Scientist: The target is a T9SS type A sorting domain-containing protein from Bacteroidota: MSSDTLYITNKTNGPLHAVISDKVTGSNVMTCELQPGPNEIAITALNSGAYMFCLSDDNNDIFYQQKIIRD

The starting nanobody, numbered sequentially rather than by an antibody scheme, is: QVQLQESGGGLVQAGGSLRLSCAASGGDYILVRMGWFRQAPGKEREFVAASIPLTGSTYYADSVRGRFTISRDNAKNTVYLEMNSLKPEDTAVYYCAALMVDVYSELESDVEVFWGQGTQVTVSS

Predicted complex (target, then binder):
Amino acid sequence: MSSDTLYITNKTNGPLHAVISDKVTGSNVMTCELQPGPNEIAITALNSGAYMFCLSDDNNDIFYQQKIIRD
Amino acid sequence: QVQLQESGGGLVQAGGSLRLSCAASGGDYILVRMGWFRQAPGKEREFVAASIPLTGSTYYADSVRGRFTISRDNAKNTVYLEMNSLKPEDTAVYYCAALMVDVYSELESDVEVFWGQGTQVTVSS
Repeated sequence: MSSDTLYITNKTNGPLHAVISDKVTGSNVMTCELQPGPNEIAITALNSGAYMFCLSDDNNDIFYQQKIIRD
Repeated sequence: QVQLQESGGGLVQAGGSLRLSCAASGGDYILVRMGWFRQAPGKEREFVAASIPLTGSTYYADSVRGRFTISRDNAKNTVYLEMNSLKPEDTAVYYCAALMVDVYSELESDVEVFWGQGTQVTVSS
């Protein structure tokens, strides 16, 4: 991952819950709520390493995950 | 282009059973949640059940828990709703819904819900 920002357009009618966790420790390092429409998630504060970007709903169950590598 | 195709609705007597199905096709996407909503006349659309491919988890509205079962066929991108012990209050149009992620790059994606046209379920007393 060489950029400082994730761009996620929420084309649904309600908020989505985003969590970025450290892939090694499992610790949540960022959380945010993605309102309908375009969303920008700044990841400049993340140290180099491997992370998992996860989306969940109101039940806190992860329905999508994507690996992110920070250099 | 994403298409959801529903089937299985109909008229049934109270206490009876129906099985709905919804097949997703078209488009280049990641299917991340699929399930059912319903809308009775004069009421808001309400959640019924959902299945999450990533985890295999299933969720049910309290009003249907224990009577309805959602299942999924990953090979066909199809979700099923088995409805047992049907009651007149289950009468509604049942809509299939699919939540999808369209990934443009490592940094950019869209999350979108797609809806079927609905299938009528009528439970007579």

Colleague: Every structure and binding effect we discuss is computed, not measured.

Scientist: Does changing V to A at position 32 and E to R at position 108 cost us any predicted binding?

Colleague: No, it gains predicted binding, and this becomes the working design. In CDR1, the smaller A32 keeps contact with target F63 but loses Y64. In CDR3, position 108 rests against target Y7 either way. These contacts don't explain the gain or show which change is responsible.

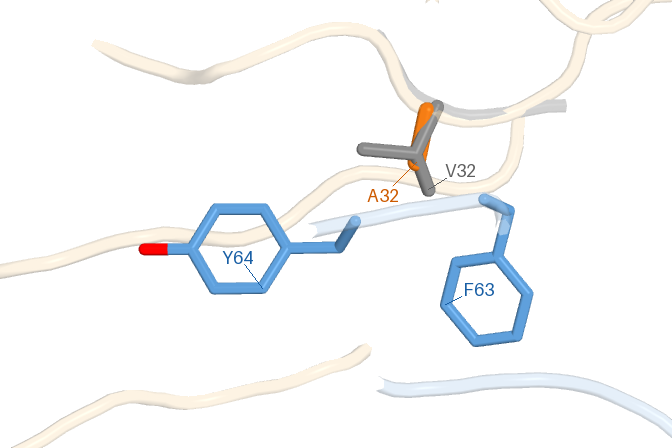
V to A at binder position 32, with the old side chain gray, the new one orange, and target F63 and Y64 blue. These views use one predicted model apiece and draw its polar contacts as dashes; only those that persist from model to model count as bonds in the text.

Scientist: Would V to I at position 111 be a step backward?

Colleague: No, the prediction is more like standing still, so V111 stays. Both residues form backbone hydrogen bonds with target T9 and K11 and touch L16. Isoleucine also reaches target I8 and L55, and binder E106 gains a hydrogen bond to the target's I69 backbone, without evident benefit.

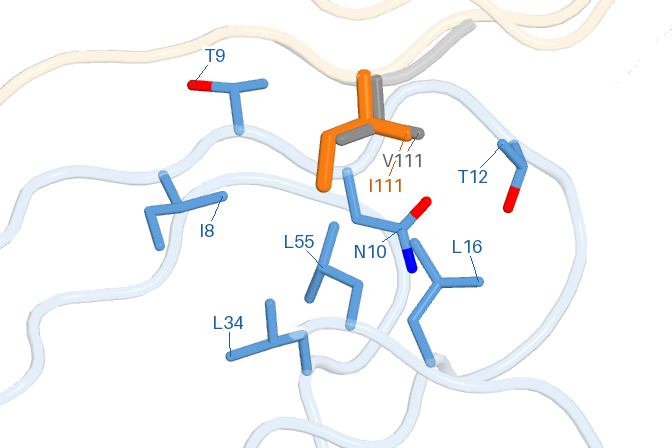
V to I at position 111, near target I8, T9, L16 and L55.

Scientist: Tell me plainly whether L to K at position 54 helps or harms.

Colleague: It harms predicted binding, so we keep leucine. In CDR2, L54 lies against target I62, F63, Y64 and Q65, while lysine retains only Q65. A charged tip probably suits this largely hydrophobic patch poorly.

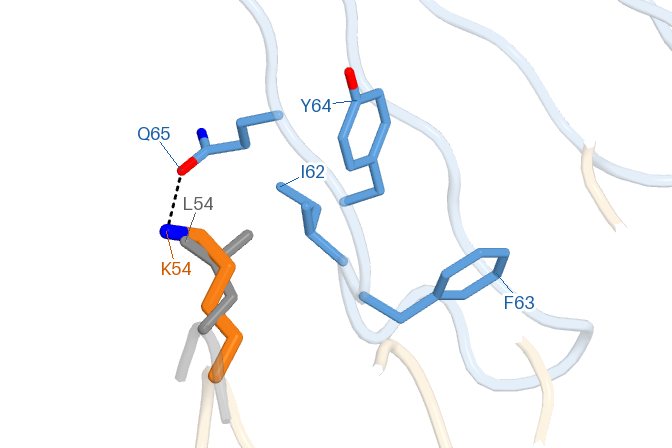
L to K at position 54, beside target I62, F63, Y64 and Q65.

Scientist: Quick sanity check on V to T at position 101: gain, loss, or wash?

Colleague: A large predicted loss. Binder V101 sits against target Y64, and with threonine the nanobody cannot be placed reliably. The side chains are similar in size, so the likely problem is a hydroxyl replacing a methyl beside the aromatic ring.

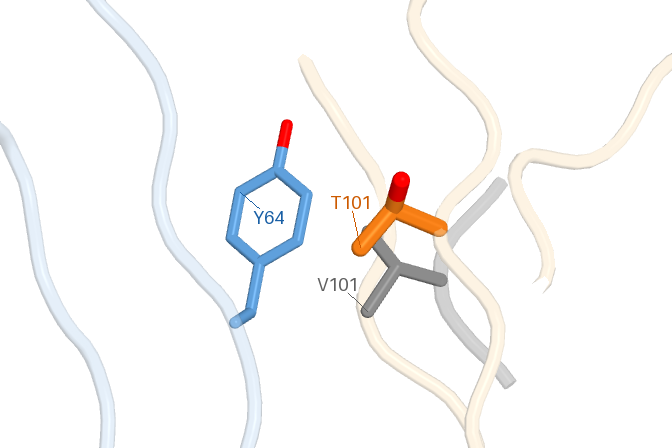
V to T at position 101, beside target Y64.

Scientist: Would L to K at position 99, with E to L at position 112, make a stronger or weaker candidate?

Colleague: Much weaker, the prediction suggests, with no dependable binding arrangement. In the working design, L99 touches target F63 and E112 lies against target K11. Putting charge beside the ring or removing an acid near the lysine could each hurt.

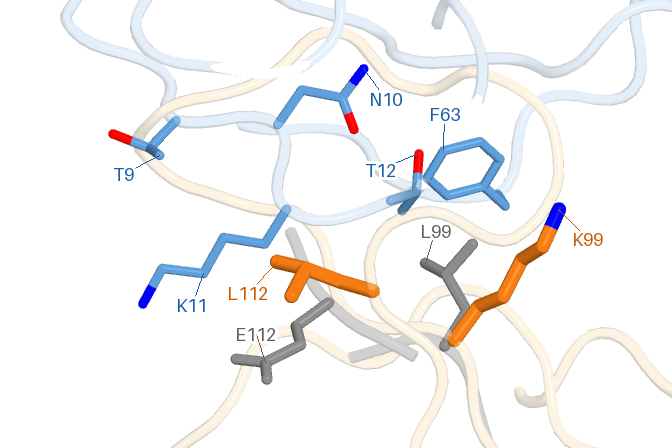
L to K at position 99 and E to L at position 112, overlaid on the earlier pose near target K11 and F63.

Scientist: Which direction does predicted affinity move with A to S at position 32?

Colleague: Downward in the model, so alanine stays. Serine still touches target F63, and binder V111 now reaches that ring too, so lost contacts don't explain it. Perhaps a hydroxyl is costly to shield from water here.

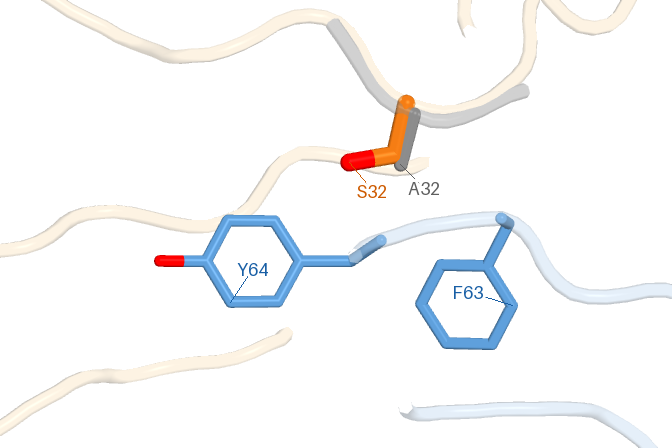
A to S at position 32, near target F63 and Y64.

Scientist: Do S to I at position 109 and V to K at position 111 cost us anything?

Colleague: Yes, much of the predicted binding is lost, and no convincing complex emerges. Binder S109 and V111 pair backbone to backbone with target Y7, T9 and K11, and V111 touches target L16. Lysine may be unwelcome beside that leucine, but this design cannot separate the changes.

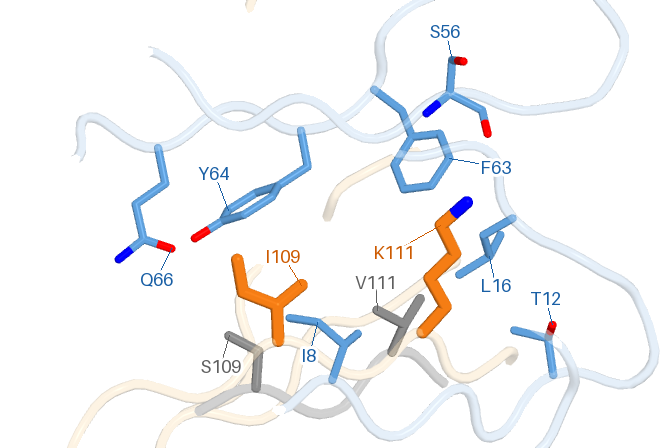
S to I at position 109 and V to K at position 111, overlaid on the earlier pose near target I8, L16, F63 and Y64.

Scientist: Would R to L at position 33, with R to D at position 108, be a step backward?

Colleague: Yes, modelled binding worsens sharply, and the nanobody's placement becomes uncertain. Leucine cannot make binder R33's salt bridge to target D57, and aspartate offers less side chain than R108 to lay against target Y7. Either could contribute.

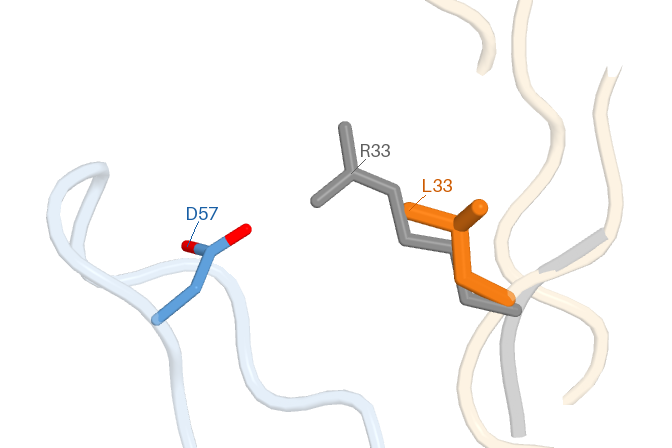
R to L at position 33, overlaid on the earlier pose beside target D57.

Scientist: Plainly, does L to F at position 99 help or harm?

Colleague: It harms predicted binding badly. Leucine contacts target F63, whereas phenylalanine gives no trustworthy structure of the complex. Both are hydrophobic, so I suspect the larger, rigid ring doesn't fit.

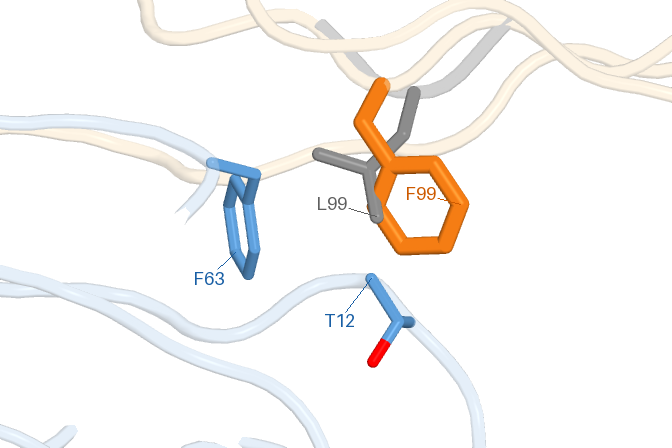
L to F at position 99, near target T12 and F63.

Scientist: Quick check on I to N at position 30 plus Y to D at position 59: gain, loss, or wash?

Colleague: A large computed loss. Binder I30 touches target Y64, while asparagine finds no lasting partner. Binder Y59 hydrogen-bonds to target D61, while aspartate puts like charges together. Target F63 also loses contact with binder A32 and gains binder V111. Lost hydrophobic contact and repulsion are both plausible causes.

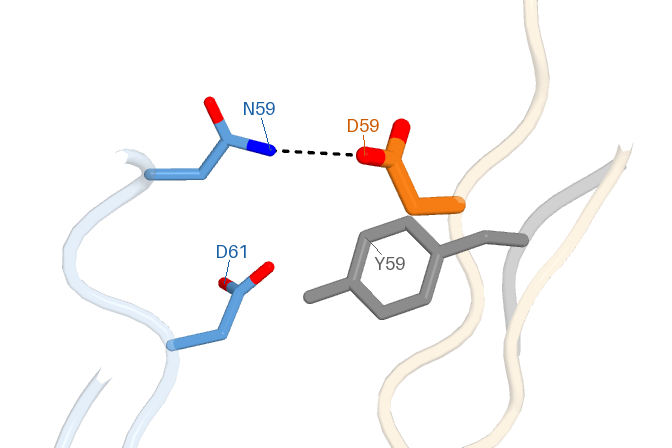
Y to D at binder position 59, near target N59 and D61.

Scientist: Would E to D at position 106 give a stronger or weaker candidate?

Colleague: Neither; it is predicted to be equivalent, so E106 stays. Glutamate has no consistent target contact in the working design, and aspartate makes a backbone hydrogen bond to target Q66. Such a bond needn't depend on side-chain length.

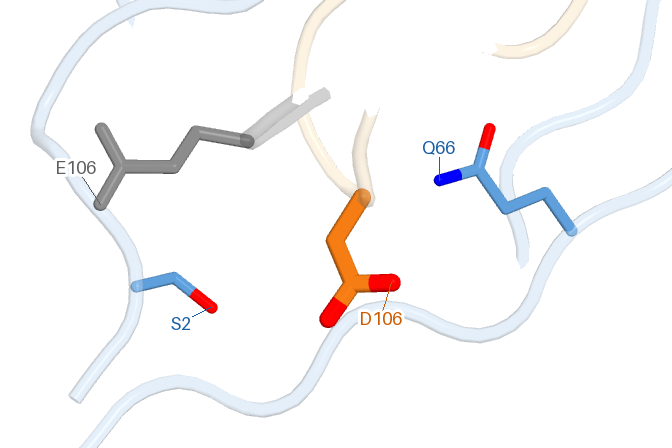
E to D at position 106, near target S2 and Q66.

Scientist: Which way does computed affinity move with P to V at position 53?

Colleague: Upward in the prediction, and V53 joins the working design. Neither residue steadily touches the target. However, binder T55 gains a hydrogen bond to target D61, binder Y59 meets target N59, and binder V103 meets target Y64. Removing proline's backbone constraint may let CDR2 settle better.

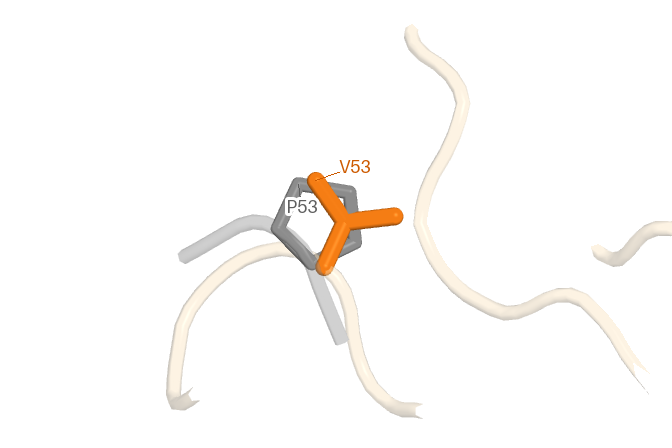
P to V at position 53, with no target residue close enough to draw.

Scientist: Does going back from R to E at position 108 cost us anything?

Colleague: No cost; predicted binding holds, though we keep R108. Both residues lean on target Y7, apparently regardless of charge. That points toward A32 for the earlier paired gain and L33 for the paired loss, although the background now differs and aspartate is shorter than glutamate.

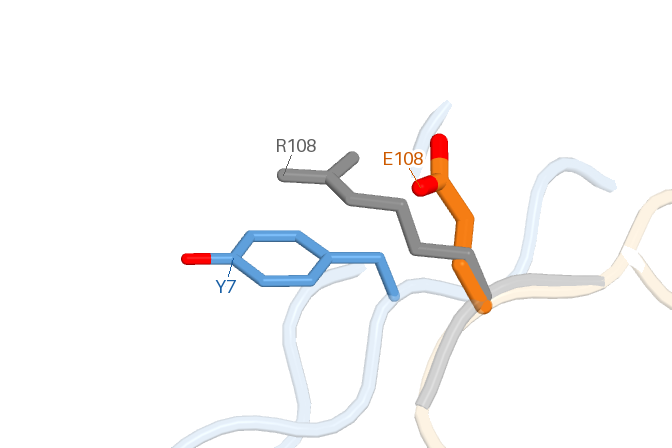
R to E at position 108, beside target Y7.

Scientist: Would L to T at position 54 be a step backward?

Colleague: Yes, expected binding worsens greatly. Threonine trades leucine's contacts along target I62 to Q65 for a hydrogen bond to the I62 backbone, and binder T55 loses its bond to target D61. As with lysine, a polar side chain seems a poor substitute for broad hydrophobic coverage.

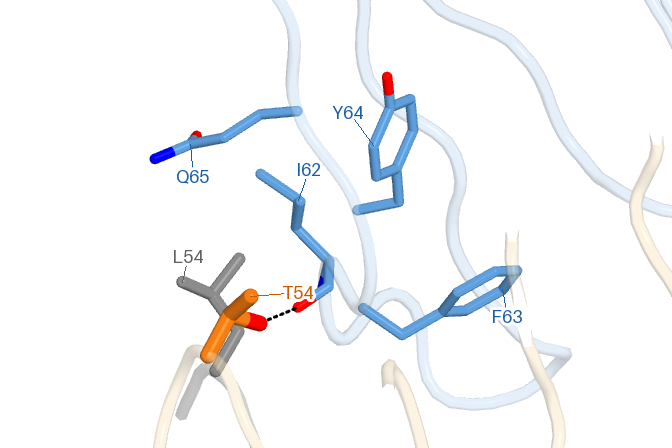
L to T at position 54, beside target I62, F63, Y64 and Q65.

Scientist: Tell me whether S to I at position 109, on its own, helps or harms.

Colleague: It helps predicted binding and enters the working design. Isoleucine keeps the backbone bonds to target Y7 and T9 and adds contact with target I8, F53 and Y64, probably covering hydrophobic surface that serine cannot. This makes binder K111 the likelier culprit in the earlier pair.

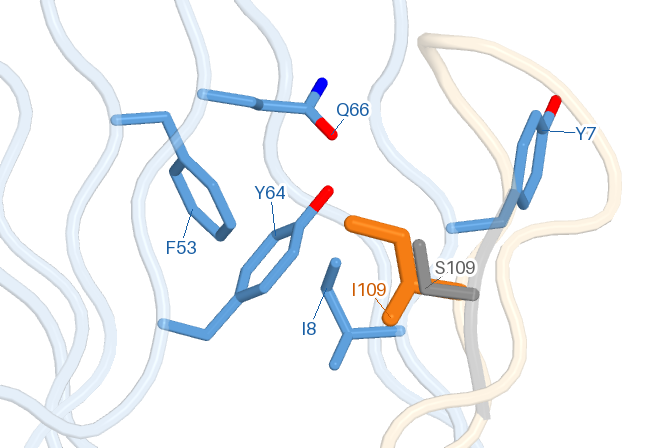
S to I at position 109, near target Y7, I8, F53 and Y64.

Scientist: Sanity check on L to G at position 107: gain, loss, or wash?

Colleague: A predicted wash, so L107 stays. Glycine gives up contact with target S3 and L6 but keeps the backbone bond to Y7. Binder T55 also stops resting on target D61, and binder E106 loses its bond to target Q66. Backbone pairing seems to be what matters here.

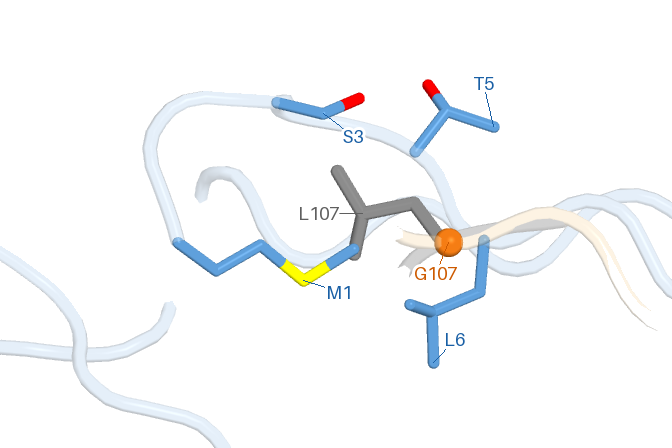
L to G at position 107, near target S3, T5 and L6.

Scientist: Would D to E at position 110 make a stronger or weaker candidate?

Colleague: Neither; the modelled binding seems equivalent, and D110 remains. Both acids form a salt bridge with target K11, though glutamate no longer rests against it and touches target T9 without aspartate's hydrogen bond. Binder E112 gains a bridge to that lysine, perhaps offsetting the contacts lost between binder T55 and target D61, and between binder I109 and target F53.

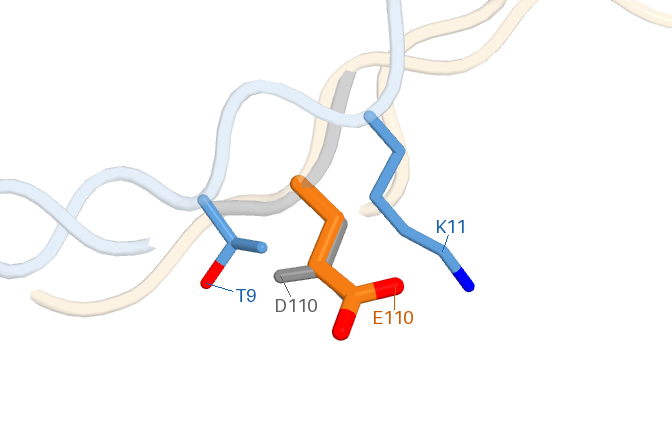
D to E at position 110, beside target T9 and K11.

Scientist: Where does predicted affinity move when D to E at position 110 is combined with V to I at position 111?

Colleague: Nowhere much; the prediction stays put, as does the working design. Binder E110 again touches target T9, and both it and binder E112 bridge to target K11. Binder I111 keeps valine's backbone bonds and its contacts with target L16 and F63, adding L55. Again, the extra reach brings no clear advantage.

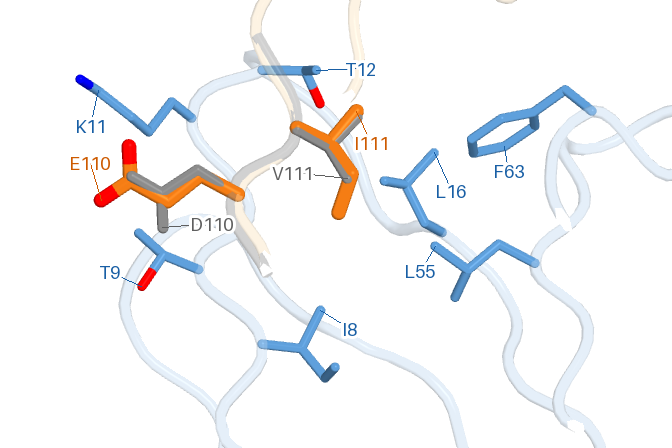
D to E at position 110 and V to I at position 111, near target T9, K11, L16, L55 and F63.

Scientist: Which design comes out best overall?

Colleague: The one with V to A at position 32, P to V at position 53, E to R at position 108 and S to I at position 109. It has a confidently modelled interface and is predicted to bind far better than the start: QVQLQESGGGLVQAGGSLRLSCAASGGDYILARMGWFRQAPGKEREFVAASIVLTGSTYYADSVRGRFTISRDNAKNTVYLEMNSLKPEDTAVYYCAALMVDVYSELRIDVEVFWGQGTQVTVSS

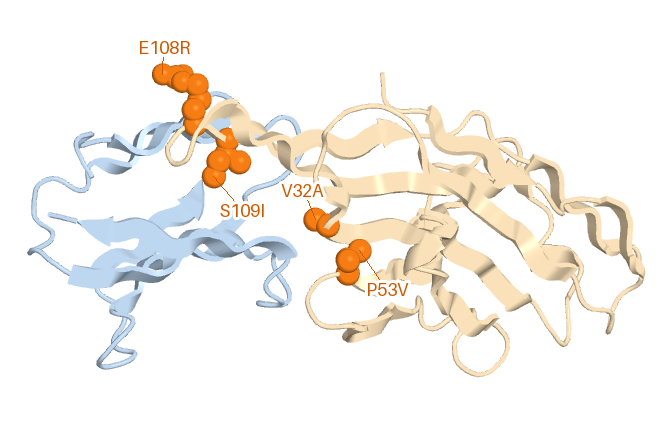
The final complex, with the target pale blue, the binder pale orange and the side chains that differ from the start as orange spheres.

Scientist: So what does this target want from a binder?

Colleague: The predictions favor a CDR3 that pairs like an extra strand, through binder positions 107, 109 and 111, with the backbone of target Y7, T9 and K11. They prefer isoleucine to serine at 109, and accept valine or isoleucine at 111 and either acid at 110 beside target K11. Binder positions 106 to 108 appear more forgiving.

They also favor well-fitted aliphatic side chains around target F63 and Y64: a small alanine at binder position 32, leucines at 54 and 99, and valine at 101. Nearby, binder R33 pairs with target D57, and binder T55, S57 and Y59 hydrogen-bond to target D61, while valine at 53 seems to help indirectly.

The predictions disfavor polar replacements at binder positions 32, 54 and 101, and phenylalanine at 99. With less certainty, because those changes come in pairs, they also warn against lysine at 99 or 111, removing binder I30 or R33, and placing an acid beside target D61.